# A minibinder along the strand edge of a LIM domain protein

An arginine projected from a β-strand of the target, a LIM zinc-binding domain-containing protein from Bacillales. In the starting model, the first strand of an 89-residue minibinder paired with that strand, while its second strand reached a neighboring target helix.

Target sequence: MDVNKKWLSIPKEFRSQLRKNVFCTKCKDAVTIESFTIEDHQFGIVLHGKCQQCGHEVARVVEAE

Starting binder sequence: SPYNFGYYNSFTVIKGGNMLDVLIEPEEGKAKVTSTYFDKKTKKTLQKTLEVELTDDFLEDVREAALEIVEPGQEDLADEIVEEIREAN

Predicted complex (target, then binder):
């Protein structure tokens, strides 16, 4: 299954929350991820994007079944 | 160091209507373990959060915290998120 299909298989309620609790190492806090791409991961996907507050690179690992 | 968690600090596993998150906050020496349940019938969300310290027992403490807050019948999410964290490092 391609990464976009994996992402869209996640309920939309959870997709909205997954963007909001991403750790930013520069802000040292949970932030909202912007401008993200979806990448394949061994057991799921990774959201890679930018911190809404400071623009620093952030990432989140997601496994959905 | 036994606490090298690599690049990733945000981890999620999802099964059914239950989402389990671990947010590692290195500067605070803690992680937040959050269970989110969405009930499709009532359209209501239940969310519970526990904190664990980043000690040598971190992954075992995450597992125990997760077991306490996941929905009944979703206990395997606890092992799944610990494995995801372990494999990311």
């Amino acid at each position: 299954m391609d990464v976009n299909k994996k992402w869209l298989s996640i309920p939309k309620e959870f997709r909205s929350q997954l963007r909001k609790n991403v750790f930013c190492t520069k802000c040292k806090d949970a932030v909202t991820i912007e401008s993200f791409t979806i990448e394949d991961h061994q057991f799921g996907i990774v959201l890679h994007g930018k911190c809404q507050q400071c623009g620093h690179e952030v990432a989140r690992v997601v496994e959905a079944e | 160091s036994p606490y090298n968690f690599g690049y990733y600090n945000s981890f999620t596993v999802i099964k059914g209507g239950n989402m389990l998150d671990v947010l590692i906050e290195p500067e605070e020496g803690k992680a937040k373990v959050t269970s989110t349940y969405f009930d499709k019938k009532t359209k209501k969300t239940l969310q519970k959060t526990l904190e664990v310290e980043l000690t040598d027992d971190f992954l075992e403490d995450v597992r125990e915290a997760a077991l306490e807050i996941v929905e009944p019948g979703q206990e395997d999410l606890a092992d799944e998120i610990v494995e995801e964290i372990r494999e990311a490092n």

All structures and binding changes were computed, not measured, and reflect how each variant's predicted interface was rated. Each mutant was compared with the parent sequence, meaning the best design up to that point.

## The start of the first strand

With binder phenylalanine 11 changed to tyrosine, the predicted affinity roughly equaled that of the parent sequence. Either ring rested against target Val61, and the added hydroxyl found no partner on the target. Phenylalanine was retained.

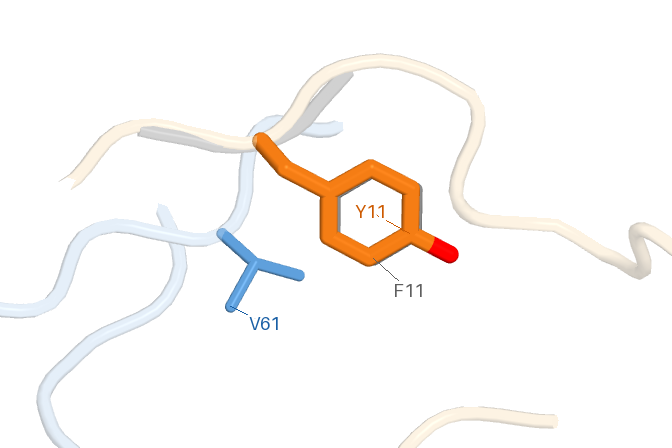
Phenylalanine 11 to tyrosine beside target Val61, with the old side chain in gray, the new one in orange and the target in blue. Dashes in these pictures mark polar contacts in a single prediction; only those that persist from model to model count as bonds in the text.

Against the target, the tyrosine 7 to histidine mutant was predicted to perform on par with the parent sequence. The loop tyrosine had leaned on target Ala59, whereas histidine made no lasting contact, and binder Ile14 gained one with target Leu18. The loop contact appeared dispensable, but the parent sequence stood.

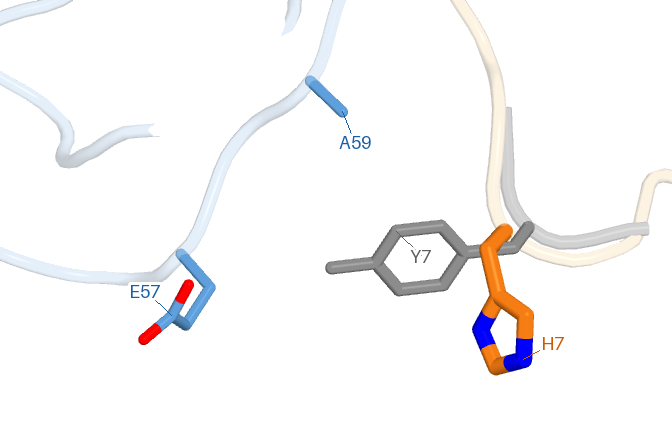
Tyrosine 7 to histidine, with target Glu57 and Ala59.

## The acidic end of the target strand

Following the substitution of glutamate 80 to arginine, the binder was predicted to hold the target far more tightly. The glutamate, on the binder's second helix, had placed a negative charge near target Glu63 and Glu65. Arginine formed a salt bridge with Glu63 instead, and this exchange of repulsion for attraction probably explained the gain. Elsewhere, binder Tyr8 reached target His48, binder Ser10 reached target Val22, and binder Thr36 took over from Phe38 against target Phe14. This mutant became the parent sequence.

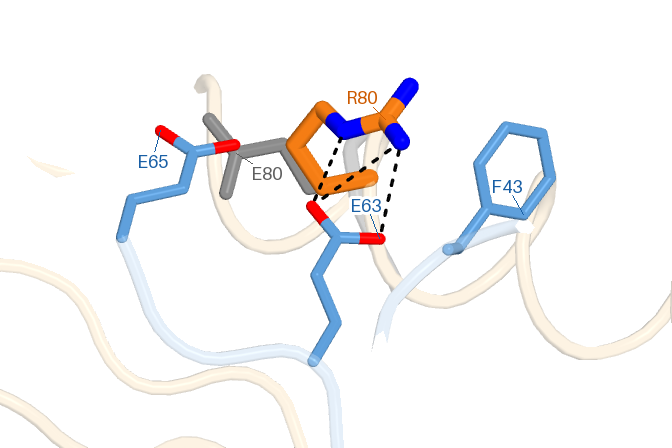
Glutamate 80 to arginine, with target Phe43, Glu63 and Glu65.

The combined effect of isoleucine 14 to glycine and glutamate 84 to alanine on predicted binding was severely detrimental. Binder Ile14 had nestled against target Ile10, Phe14 and Ala64 while its backbone paired with Glu63 and Glu65, and binder Glu84 had touched target Val61. The mutant could not be placed reliably on the target and was set aside. Glycine removes nonpolar surface and tends to loosen a strand, a plausible cause, although neither substitution was tested alone.

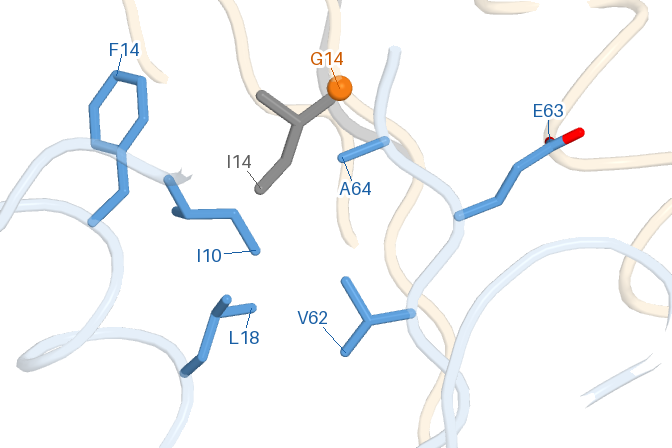
Isoleucine 14 to glycine, with target Ile10, Phe14, Leu18 and Val62 through Ala64.

The computed affinity conferred by valine 13 to tyrosine with glutamate 87 to leucine about matched that of the parent sequence. Valine had only grazed target Glu63, while tyrosine lay across Glu63 and Glu65 and hydrogen-bonded to the latter. On the binder's second helix, leucine met target Phe43 as glutamate had. The richer contacts brought no net advantage, and neither substitution was kept.

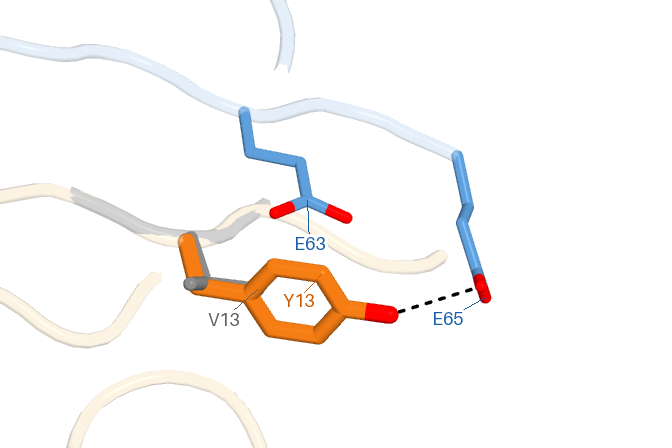
Valine 13 to tyrosine, with target Glu63 and Glu65.

## The face of the target helix

The glutamine 47 to lysine mutant performed far worse than the parent sequence in the prediction. Both side chains, on the binder's fourth strand, merely brushed target Gln17. Binder Tyr8 and Ser10 lost touch with target His48 and Val22, respectively, but the contacts did not account for so large a drop.

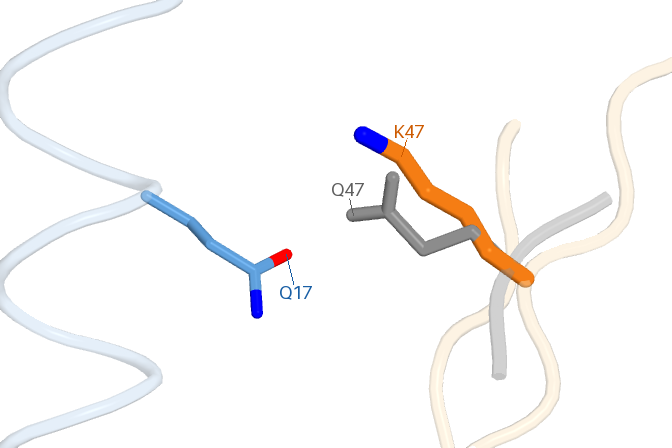
Glutamine 47 to lysine, with target Gln17.

After glutamine 47 was changed to asparagine, the binder was expected to bind less tightly. Contact with target Gln17 stayed marginal, and the same His48 and Val22 contacts lapsed, although binder Phe38 returned to the target helix. Since both a shorter amide and a longer cation fell short, the position may have needed glutamine's particular reach and polarity. Glutamine stayed.

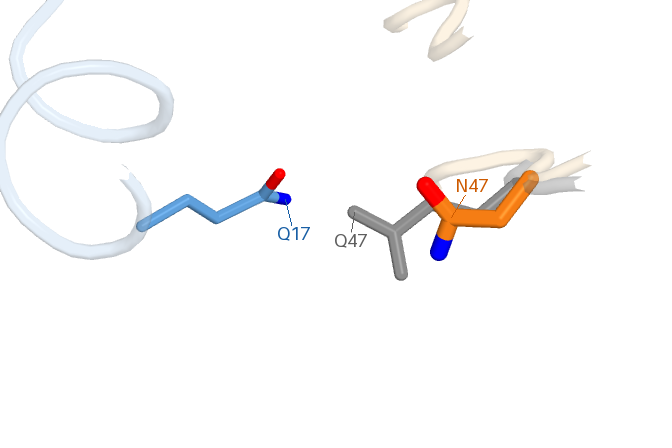
Glutamine 47 to asparagine, with target Gln17.

The modelled effect of methionine 19 to glutamate was strongly unfavorable. From the binder's second strand, methionine had spanned Phe14, Gln17 and Leu18 of the target helix. Glutamate kept only Phe14, and binder Ile14 and Thr36 also lost contacts nearby. A carboxylate is costly to strip of water, which probably made it a poor match for this largely nonpolar patch. The substitution was dropped.

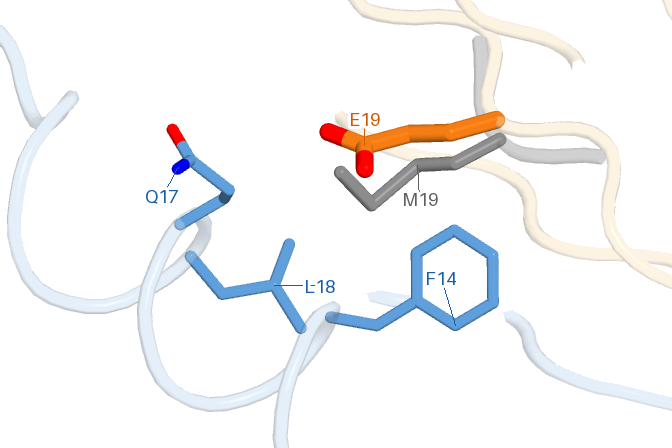
Methionine 19 to glutamate, with target Phe14, Gln17 and Leu18.

## Along the target strand from Arg60 to Glu65

The predicted affinity conferred by valine 13 to isoleucine with aspartate 21 to serine trailed far behind that of the parent sequence. Isoleucine, like valine, hardly met target Glu63. Binder Asp21 had formed a salt bridge with target Arg60 and a hydrogen bond with target Asn21, and serine sustained neither. That loss was the likelier cause, though the pairing left it unproven. Neither change was carried forward.

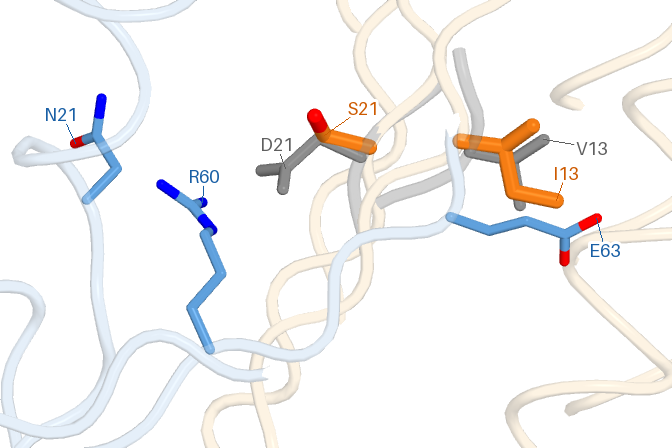
Aspartate 21 to serine and valine 13 to isoleucine, with target Asn21, Arg60 and Glu63.

Against the target, the lysine 15 to proline mutant was predicted to fare worse than the parent sequence. Both residues only skimmed target Glu65, but at the other end of the binder's first strand, Tyr8 left target Val46, His48 and Ala59 as binder Tyr7 settled on target Glu57 through Ala59. Proline lacks an amide hydrogen and constrains the backbone, so it may have disturbed the seating of the strand. Lysine remained.

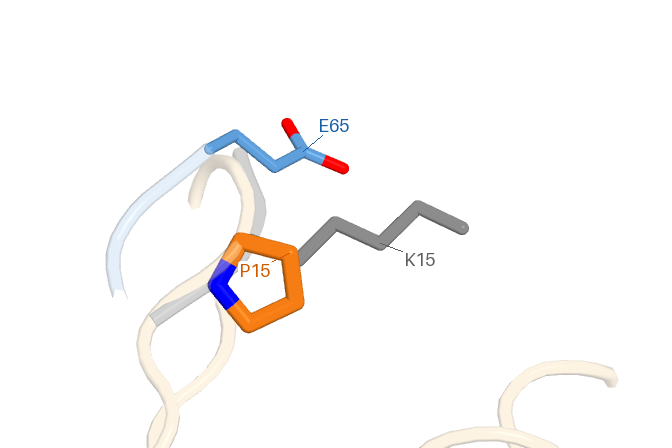
Lysine 15 to proline, with target Glu65.

Following aspartate 21 to asparagine, the binder was modelled as binding less tightly. The new amide still hydrogen-bonded to target Arg60, but the salt bridge and the bond to target Asn21 were gone. Because the two side chains are nearly the same size, the result pointed to the value of the negative charge, and aspartate was kept.

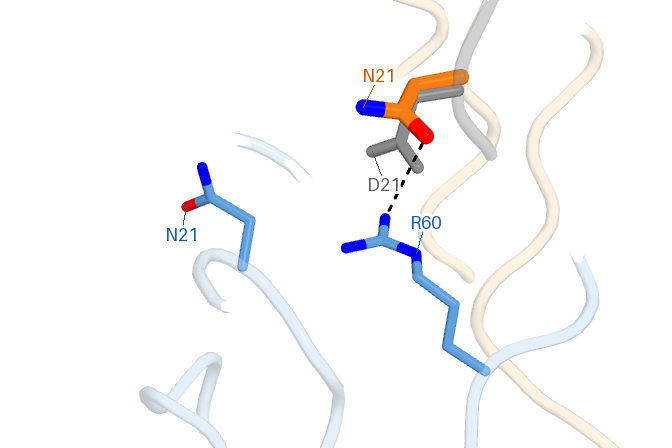
Aspartate 21 to asparagine in the binder, with target Asn21 and Arg60.

The joint effect of aspartate 21 to glutamine and glutamate 87 to leucine on computed binding was highly detrimental. Glutamine scarcely engaged target Arg60, while leucine preserved the contact with target Phe43. The same leucine had appeared in a neutral mutant, so suspicion fell mainly on the lost aspartate. The parent sequence was unchanged.

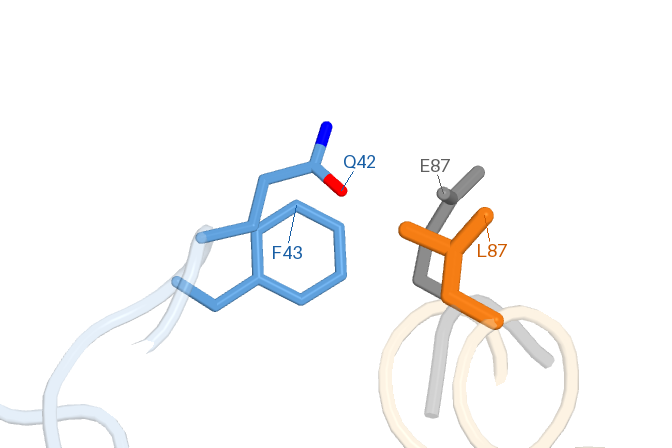
Glutamate 87 to leucine, with target Gln42 and Phe43.

## The flanks at target Glu65 and Phe23

The predicted affinity conferred by valine 13 to histidine with glutamate 25 to leucine exceeded that of the parent sequence. Histidine lay against target Glu63 and Glu65 and hydrogen-bonded to Glu65, while leucine took glutamate's place on target Phe23. Binder Lys15 also closed on Glu65, and binder Arg80 gave up its salt bridge with Glu63. Tyrosine 13 had made similar contacts in a mutant that gained nothing, and neither substitution here could be credited alone. Both entered the parent sequence.

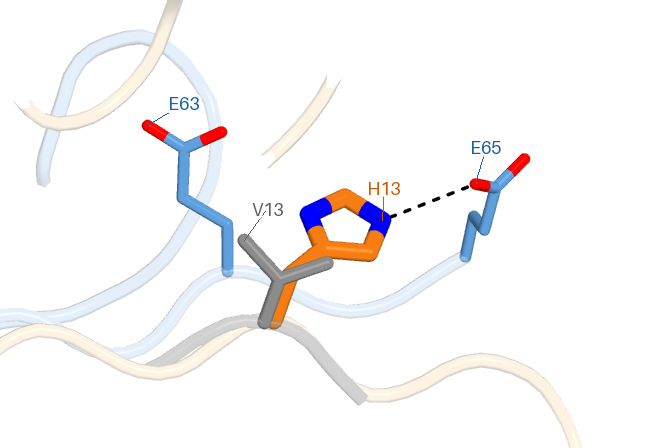
Valine 13 to histidine, with target Glu63 and Glu65.

The lysine 15 to serine mutant was predicted to perform worse than this new parent sequence. Lysine had rested along target Glu65, which the short serine hardly reached. A long, positive side chain probably suited this acidic neighborhood better, and lysine was retained.

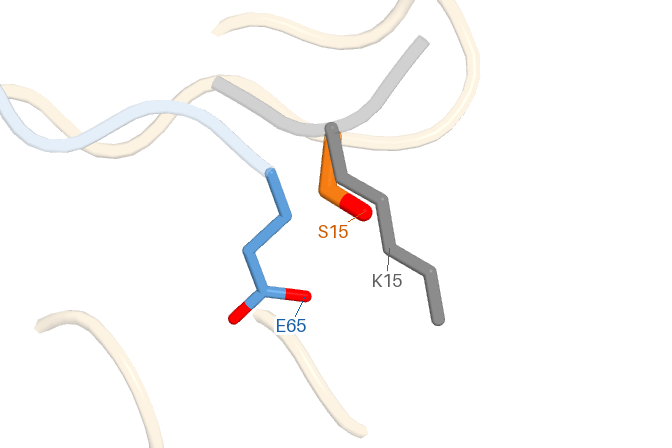
Lysine 15 to serine, with target Glu65.

Once leucine 25 was changed to aspartate, the binder was expected to bind more tightly. Aspartate, on the second strand, still touched target Phe23. Binder Leu23 gained contacts with target Asn21 and Ala30, while binder Asn9 and Pro26 left Phe23 and binder Glu27 lay less closely against target Lys28. A short side chain may have let this edge settle differently, but the contacts gave no clear explanation. The mutant became the parent sequence.

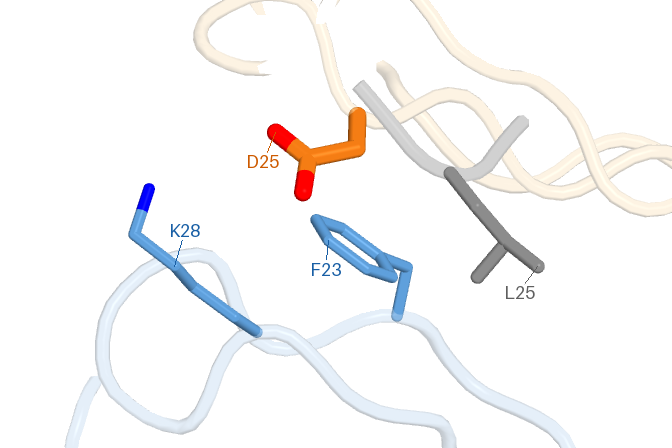
Leucine 25 to aspartate, with target Phe23 and Lys28.

## Side chains of the pairing strand

The effect of serine 10 to methionine on predicted binding was sharply detrimental. Serine's hydroxyl had hydrogen-bonded to the backbone of target Phe23. Methionine kept the strand pairing and spread over target Asn21, Val22, Phe23 and Arg60, but forfeited that bond. Binder Asp21 and Leu23 also lost their hold on target Asn21, suggesting that the added bulk crowded its neighbors. Serine stayed.

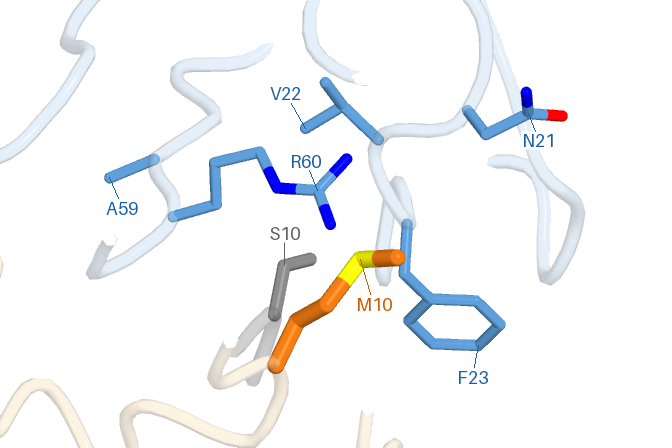
Serine 10 to methionine, with target Asn21, Val22, Phe23, Ala59 and Arg60.

The modelled affinity conferred by isoleucine 14 to tyrosine with glycine 17 to tyrosine was about equal to that of the parent sequence. Binder Tyr14 preserved the isoleucine's contacts and added target Pro11, and Tyr17, in the adjoining loop, met target Pro11 and Phe14. Binder Asp21 lost its hydrogen bond to target Asn21. The patch apparently had room for larger rings without rewarding them, and neither was adopted.

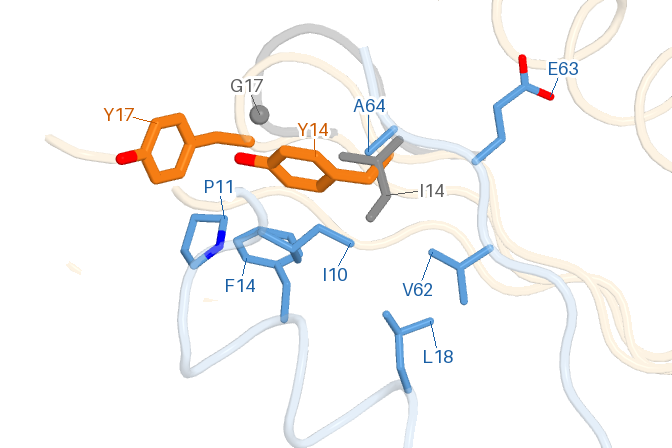
Isoleucine 14 to tyrosine and glycine 17 to tyrosine, with target residues including Ile10, Pro11, Phe14 and Ala64.

## The interface as a whole

The best design carried valine 13 to histidine, glutamate 25 to aspartate and glutamate 80 to arginine. Its interface was modelled with confidence, and it was predicted to bind far better than the starting design.

Final binder sequence: SPYNFGYYNSFTHIKGGNMLDVLIDPEEGKAKVTSTYFDKKTKKTLQKTLEVELTDDFLEDVREAALEIVEPGQEDLADRIVEEIREAN

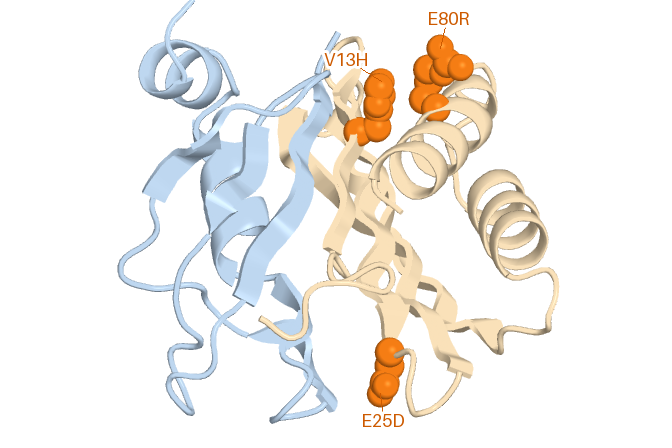
The final complex, with the target in pale blue, the binder in pale orange and the side chains that differ from the start as orange spheres.

The predictions favored a binder whose Ser10, Thr12 and Ile14 paired through their backbones with target Val61, Glu63 and Glu65. Around that seam, they preferred a small hydroxyl side chain at binder position 10 and an aspartate at 21 facing target Arg60. The target helix called for nonpolar bulk, supplied by methionine at binder position 19 and isoleucine at 14, where tyrosine was tolerated alongside a tyrosine at 17. Glutamine was preferred at 47 and hydrogen-bonded to target Gln17 in the final model.

Near target Glu63 and Glu65, the predictions favored arginine at binder position 80 and lysine at 15, with histidine at 13 a possible contributor. Aspartate outranked leucine at 25, while positions 7 and 11 accepted the ring exchanges tried. They disfavored an acid at binder position 19 or 80, a neutral residue at 21, bulk at 10, and proline or probably glycine within the pairing strand.